Nanobody design against YfcL

The target was the YfcL protein from Marinomonas.

Target sequence: MTLNFSERADQLTDQLRIIEHESHDSDELFYCAYILGLLGLHSSVEGDGSLTFDQYFYNELQATISAENLTEEDRAAINTLWKKVTT

Starting nanobody, numbered sequentially rather than by an antibody scheme: EVQLLESGGGEVQPGGSLRLSCAASGFIRGLSLWSWYRQAPGKQREWVSTILSPGSPQYAESVKGRFTISRDNAKNTLYLQMSSLRAEDTAVYYCAKEILVPIGRGQEWVAYWGQGTLVTVKP

Computed backbone of the complex, before any changes:
Amino acid sequence: MTLNFSERADQLTDQLRIIEHESHDSDELFYCAYILGLLGLHSSVEGDGSLTFDQYFYNELQATISAENLTEEDRAAINTLWKKVTT
Amino acid sequence: EVQLLESGGGEVQPGGSLRLSCAASGFIRGLSLWSWYRQAPGKQREWVSTILSPGSPQYAESVKGRFTISRDNAKNTLYLQMSSLRAEDTAVYYCAKEILVPIGRGQEWVAYWGQGTLVTVKP
Repeated sequence: MTLNFSERADQLTDQLRIIEHESHDSDELFYCAYILGLLGLHSSVEGDGSLTFDQYFYNELQATISAENLTEEDRAAINTLWKKVTT
Repeated sequence: EVQLLESGGGEVQPGGSLRLSCAASGFIRGLSLWSWYRQAPGKQREWVSTILSPGSPQYAESVKGRFTISRDNAKNTLYLQMSSLRAEDTAVYYCAKEILVPIGRGQEWVAYWGQGTLVTVKP
């Protein structure tokens, strides 16, 4: 069966919770919290069939991290974590 | 720590317009939301609008089409453009910034509030 938006968001949340639980790095914990928080804010969105959840959420993630006062190192690390959980 | 200061409130006739501003000072690294709330005399505080990014505003049904939320990241300022004002819009308007912070393992939303600005719509 194909995952809908909420099912995919839940799956990614579960993967990030595992990384969060096993982490010893305060920056990694921050990046986990960042993506987990944003997933929670977008968890009720329904797709119209034009994008997968991963494509939709990636676009929202880029808009969000570019608008926040984050370092380029933070932005890069957040994107690395996103790639890790989506591949 | 973040401090918020609202401005732009005042008295206006029905159908009029006002623009509220909320200037933030200080900075906490994290995912953040900006919101407007309002509280009329004798009523509970109610949510008005939230913005995460310029393309993601949300509005309470009672203000949709009349109010526009926006943010200016360079000025660290939130705005609420109010139009077609009605008597029921009379309230103290509060700016809020919620920041997601890690707490060891896990995270919590921490809210910062302004002191409010009064909007009065007179008949």

All structures and effects on binding described here were computed predictions, not experimental observations.

Trial 1. The starting design was the first template, the best design so far, and received aspartate in place of Leu31. This CDR1 leucine had rested against the target's helical residues Tyr34, Gly37 and Leu38. The variant ranked far lower and could not be placed reliably on the target, probably because burying a charge against that nonpolar patch was costly.

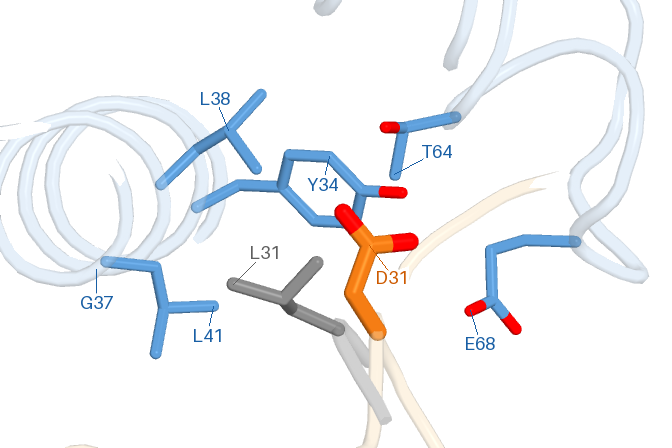
Aspartate (orange) in place of Leu31 (gray), overlaid on the template's pose, with target residues including Tyr34, Gly37 and Leu38 in blue. Dashes in these pictures mark polar contacts in a single prediction; the text counts only contacts that most of the models share.

Trial 2. Isoleucine went in place of Ser56, a CDR2 residue hydrogen-bonded to the target's Glu60. The design scored level with the template, which was kept. Isoleucine only grazed the target's His42 and Glu60, suggesting that the serine's bond had contributed little.

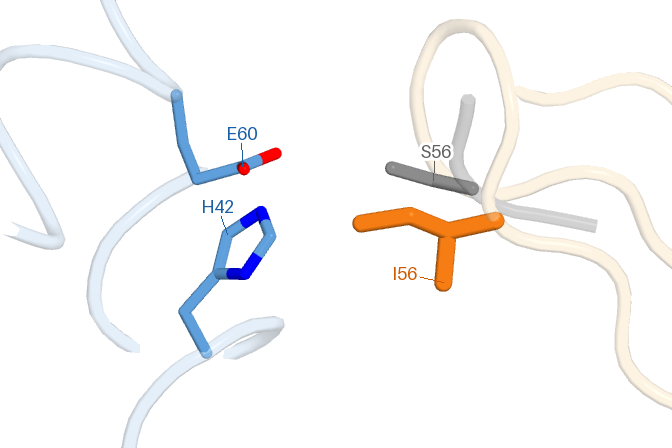
Isoleucine in place of Ser56, with target residues His42 and Glu60.

Trial 3. The change was isoleucine in place of Leu33 in CDR1, which had leaned on the target's Leu41. Predicted binding was essentially unchanged, and leucine stayed. The isomer made only glancing contact with Leu41, so close packing here seemed dispensable, at least with a similar hydrophobic side chain.

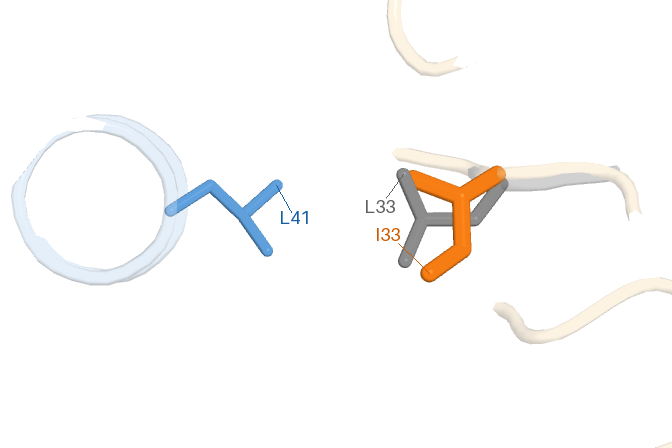
Isoleucine in place of Leu33, with target residue Leu41.

Trial 4. CDR3 received isoleucine in place of Gln107, which had lain against the target's Ala33. This was predicted to weaken binding greatly. No dependable pose emerged, leaving the cause uncertain, but a shorter, beta-branched, nonpolar residue may have fitted poorly where a flexible chain with a polar tip had been.

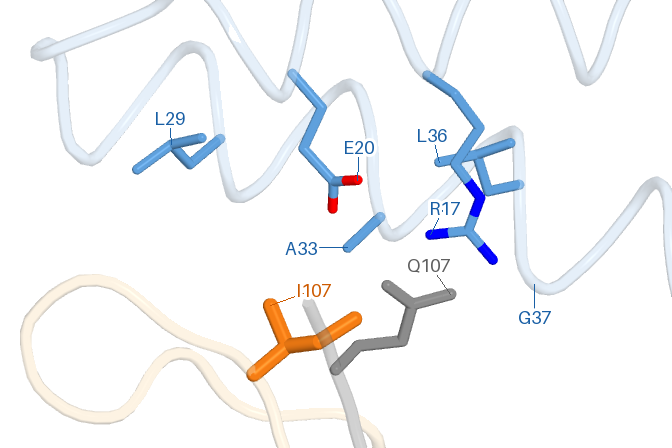
Isoleucine in place of Gln107, with target residues including Glu20, Ala33 and Leu36.

Trial 5. Tyrosine was tried in place of Ser32 in CDR1, whose backbone and side chain had hydrogen-bonded to Glu68 in a target loop. The variant scored below the template. The ring lay against Glu68 without those bonds, although binder Arg29 gained a hydrogen bond to the target's Tyr31. The bulkier residue probably could not reproduce serine's close polar fit.

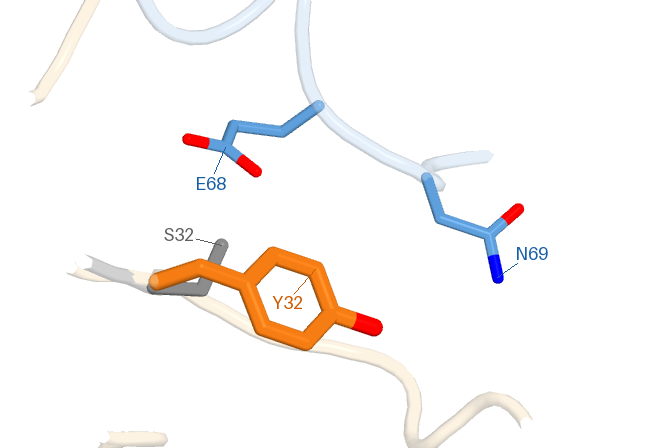
Tyrosine in place of Ser32, with target residues Glu68 and Asn69.

Trial 6. Arginine went in place of Gln107, the CDR3 residue touching the target's Ala33. The design ranked higher and became the template. Arginine packed along the target's Ala33 and Leu36 and formed a salt bridge with its Glu20, apparently outweighing the like charge of target Arg17 nearby. Binder Arg105 also gained a hydrogen bond to target His24, while binder Gly106 lost its backbone bond to Glu20.

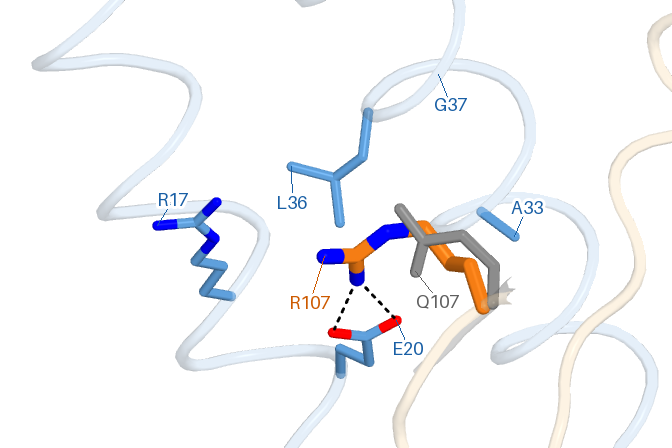
Arginine in place of Gln107, with target residues including Arg17, Glu20, Ala33 and Leu36.

Trial 7. Histidine was put in place of Arg107, which had paired with the target's Glu20 and covered its Ala33 and Leu36. The change was predicted to diminish binding. Only the Ala33 contact survived, likely because histidine was too short, and too seldom charged, to do arginine's job.

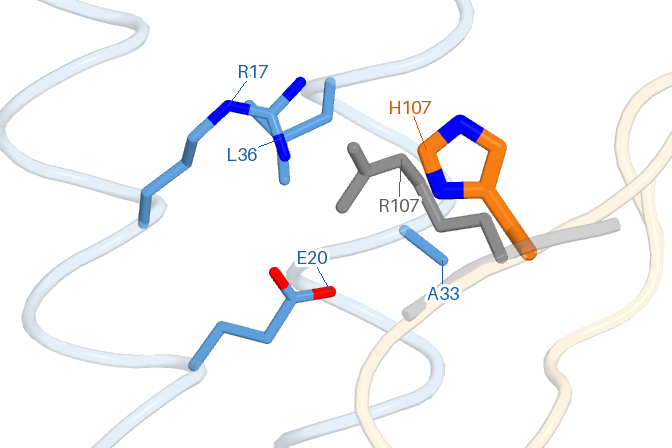
Histidine in place of Arg107, with target residues Arg17, Glu20, Ala33 and Leu36.

Trial 8. CDR1 received tyrosine in place of Arg29, which had formed salt bridges with the target's Asp27 and Asp74 and rested on its Phe30. The result scored far below the template. The modelled complex had no trustworthy arrangement, plausibly because a neutral ring could not satisfy the acidic site.

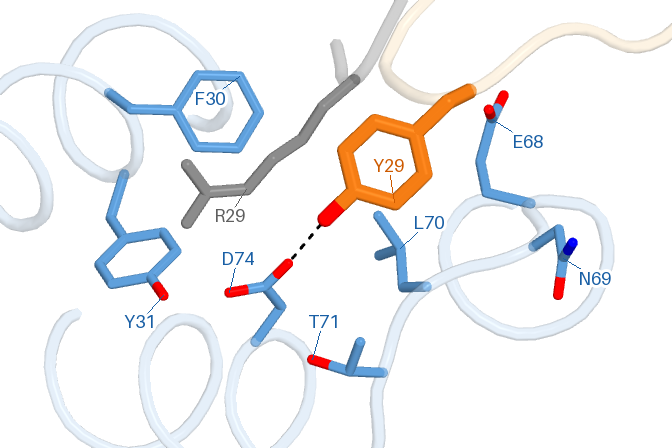
Tyrosine in place of Arg29, with target residues including Phe30, Leu70 and Asp74.

Trial 9. Tyrosine went in place of Arg105 in CDR3. The arginine had packed against the target's His21 and hydrogen-bonded to its His24 and the backbone of His21 and Ser23. The ranking hardly moved, and the template stood. Tyrosine kept the His21 packing and Ser23 bond and reached target Leu29, perhaps offsetting the lost polar contacts.

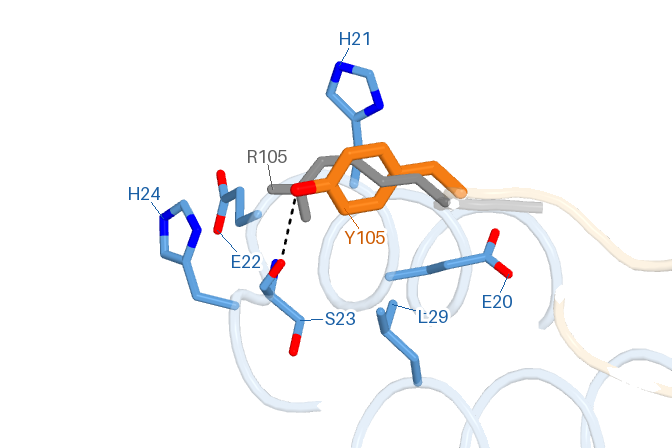
Tyrosine in place of Arg105, with target residues including His21, Ser23, His24 and Leu29.

Trial 10. Aspartate was tried in place of Leu31 on the template carrying Arg107, where the leucine still covered the target's Tyr34, Gly37 and Leu38. It was predicted to weaken binding sharply. As in trial 1, no reliable pose emerged, suggesting that the added CDR3 salt bridge could not compensate for disrupting this hydrophobic contact.

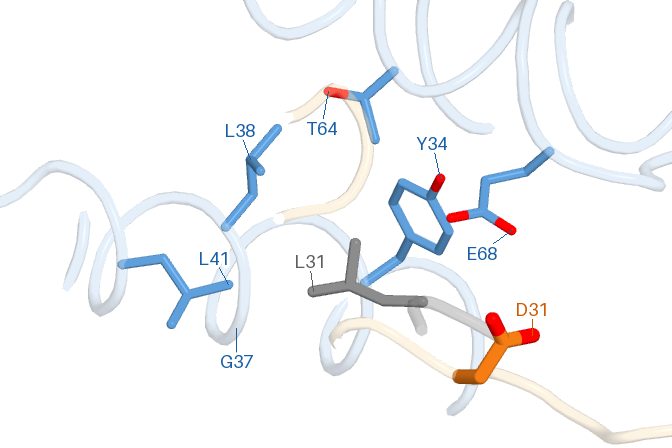
Aspartate in place of Leu31, overlaid on the template's pose, with target residues including Tyr34, Gly37 and Leu38.

Trial 11. The change was isoleucine in place of Pro57, a CDR2 residue with no consistent target contact. This design scored above the template and replaced it. Isoleucine made no lasting contact either, but binder Leu52 now packed against target Thr64, binder Arg29 against target Asp74, and framework Arg71 hydrogen-bonded to the backbone of target Ala67. The effect appeared indirect, with the removal of proline perhaps letting the loop settle differently.

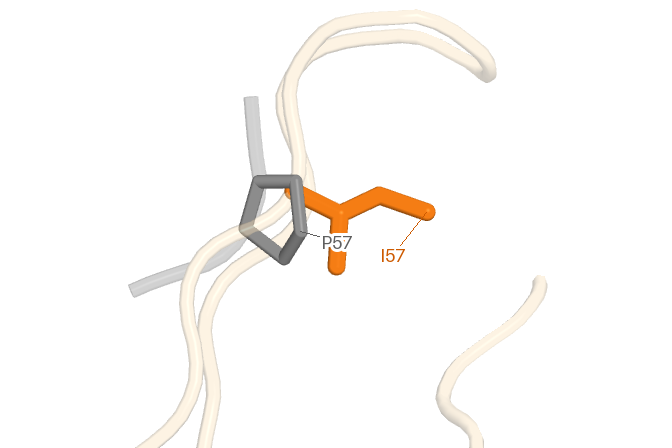
Isoleucine in place of Pro57, with no target residue near enough to be drawn.

Trial 12. With Ile57 now present, tyrosine again went in place of Arg105, which still engaged the target's His21, Ser23 and His24. The variant ranked lower. Tyrosine touched the target's Glu20, His21 and Leu29 and bonded to the Ser23 backbone, while binder Arg71 gained packing against target Ala67. Binder Pro102 lost contact with Leu29, hinting at competition for that residue, but the contacts did not clearly explain the difference from trial 9.

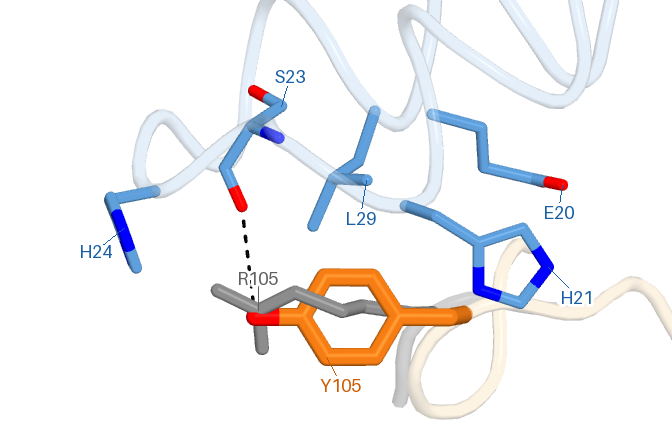
Tyrosine in place of Arg105, with target residues including Glu20, His21, Ser23 and Leu29.

Trial 13. Aspartate was put in place of Ser32, whose hydroxyl had bonded to the target's Glu68. The change was predicted to diminish binding greatly. Aspartate merely brushed the target's Ala67 and Asn69. Binder Arg71 lost its Ala67 bond and its salt bridge with Glu68, and binder Arg29 its packing against target Asp74, though binder Arg105 gained a bond to the backbone of target Glu20. Repulsion from Glu68 probably unsettled this region.

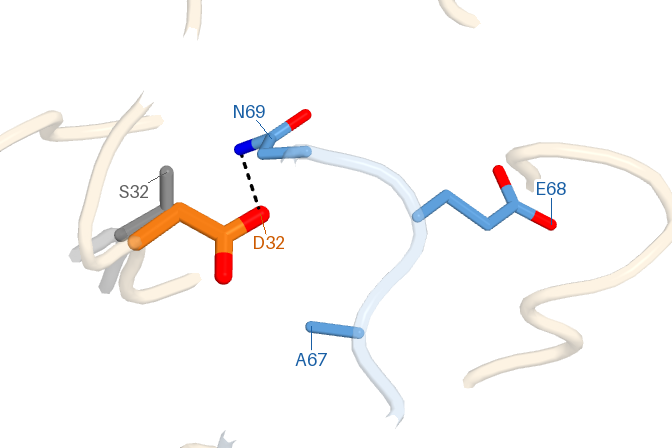
Aspartate in place of Ser32, with target residues Ala67, Glu68 and Asn69.

Trial 14. Asparagine went in place of Arg29, which had bridged the target's Asp27 and Asp74 while lying against Phe30, Leu70 and Asp74. The design ranked far lower. Asparagine still touched Phe30 and hydrogen-bonded to Asp74. Binder Arg71 lost its salt bridge with target Glu68, and binder Ser53 met target Ala63. Together with trial 8, this suggested that the site needed arginine's charge and reach.

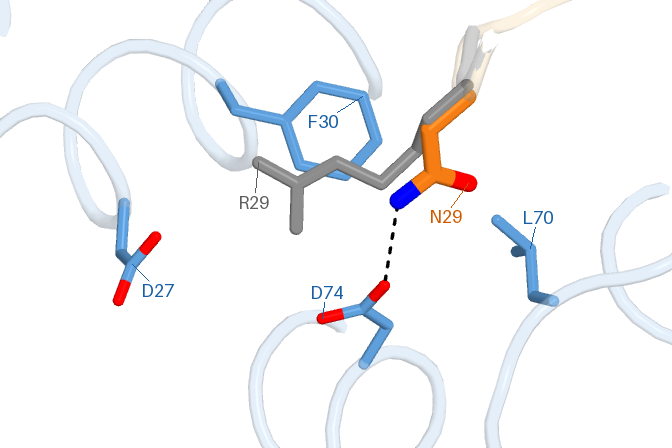
Asparagine in place of Arg29, with target residues Asp27, Phe30, Leu70 and Asp74.

Trial 15. Glutamate was tried in place of Arg105, reversing the charge of the residue bonded to the target's His21, Ser23 and His24. It scored about even with the template and was not carried forward. Glutamate made only a hydrogen bond to His21, and binder Arg71 lost its salt bridge with target Glu68. Neither that bridge nor a positive charge at position 105 therefore seemed essential.

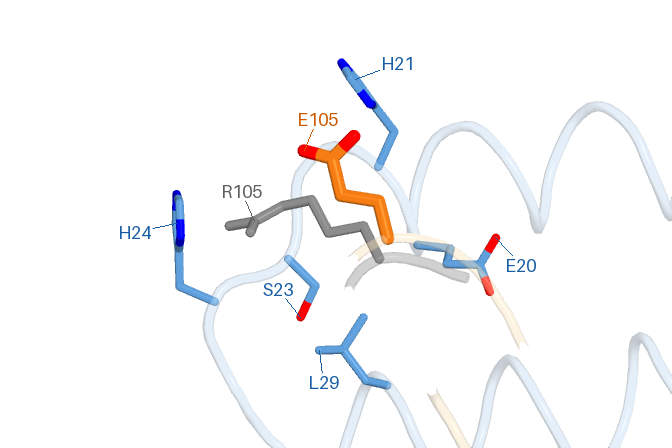
Glutamate in place of Arg105, with target residues including His21, Ser23 and His24.

Trial 16. CDR3 received phenylalanine in place of Pro102, which had sat against the target's Leu29 and Phe30. The variant scored far below the template. Phenylalanine kept those contacts and added target Ala33, while binder Ser53 reached target Ala63. Binder Arg105 traded its bond to target His24 for one to the Glu20 backbone, and binder Arg29 lost its packing against target Asp74. These shifts hardly explained so large a drop; proline's compactness or rigidity may have maintained the loop's fit.

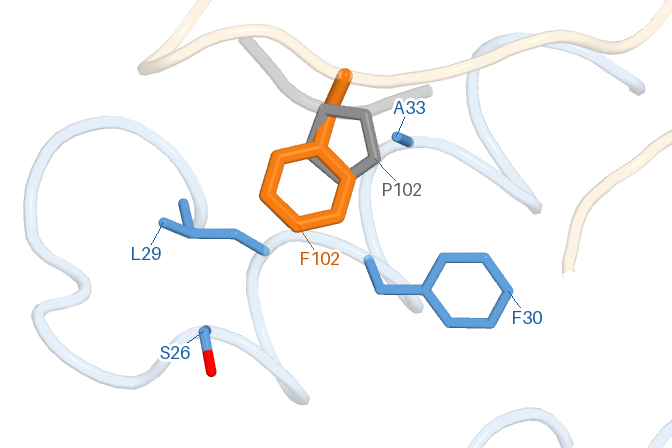
Phenylalanine in place of Pro102, with target residues Ser26, Leu29, Phe30 and Ala33.

The best design came from trial 11 and carried arginine in place of Gln107 and isoleucine in place of Pro57. It ranked far higher than the starting nanobody, and its interface was predicted with confidence.

Final sequence: EVQLLESGGGEVQPGGSLRLSCAASGFIRGLSLWSWYRQAPGKQREWVSTILSPGSIQYAESVKGRFTISRDNAKNTLYLQMSSLRAEDTAVYYCAKEILVPIGRGREWVAYWGQGTLVTVKP

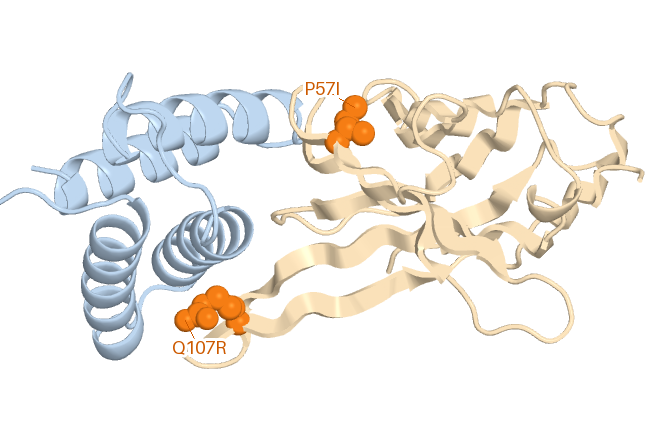
The final complex, with the target pale blue, the binder pale orange and the changed side chains, Ile57 and Arg107, as orange spheres.

The predictions favored a binder anchored through CDR1 and CDR3. In CDR1, that meant a long, positive side chain at 29 for the target's Asp27 and Asp74, a hydrophobic one at 31 for its Tyr34, Gly37 and Leu38, and a small hydrogen-bond donor at 32 for its Glu68. In CDR3, they favored proline at 102 against the target's Leu29 and Phe30, and arginine at 107 spanning its Ala33 and Leu36 to reach Glu20. Isoleucine was preferred to proline at binder position 57 despite making no steady contact. Positions 33, 56 and 105 were more forgiving but yielded no gain, and tyrosine at 105 ranked lower once Ile57 was present. The binder changes to avoid, by these predictions, were aspartate at 31 or 32, large aromatic rings at 32 or 102, neutral replacements at 29, and isoleucine or histidine at 107.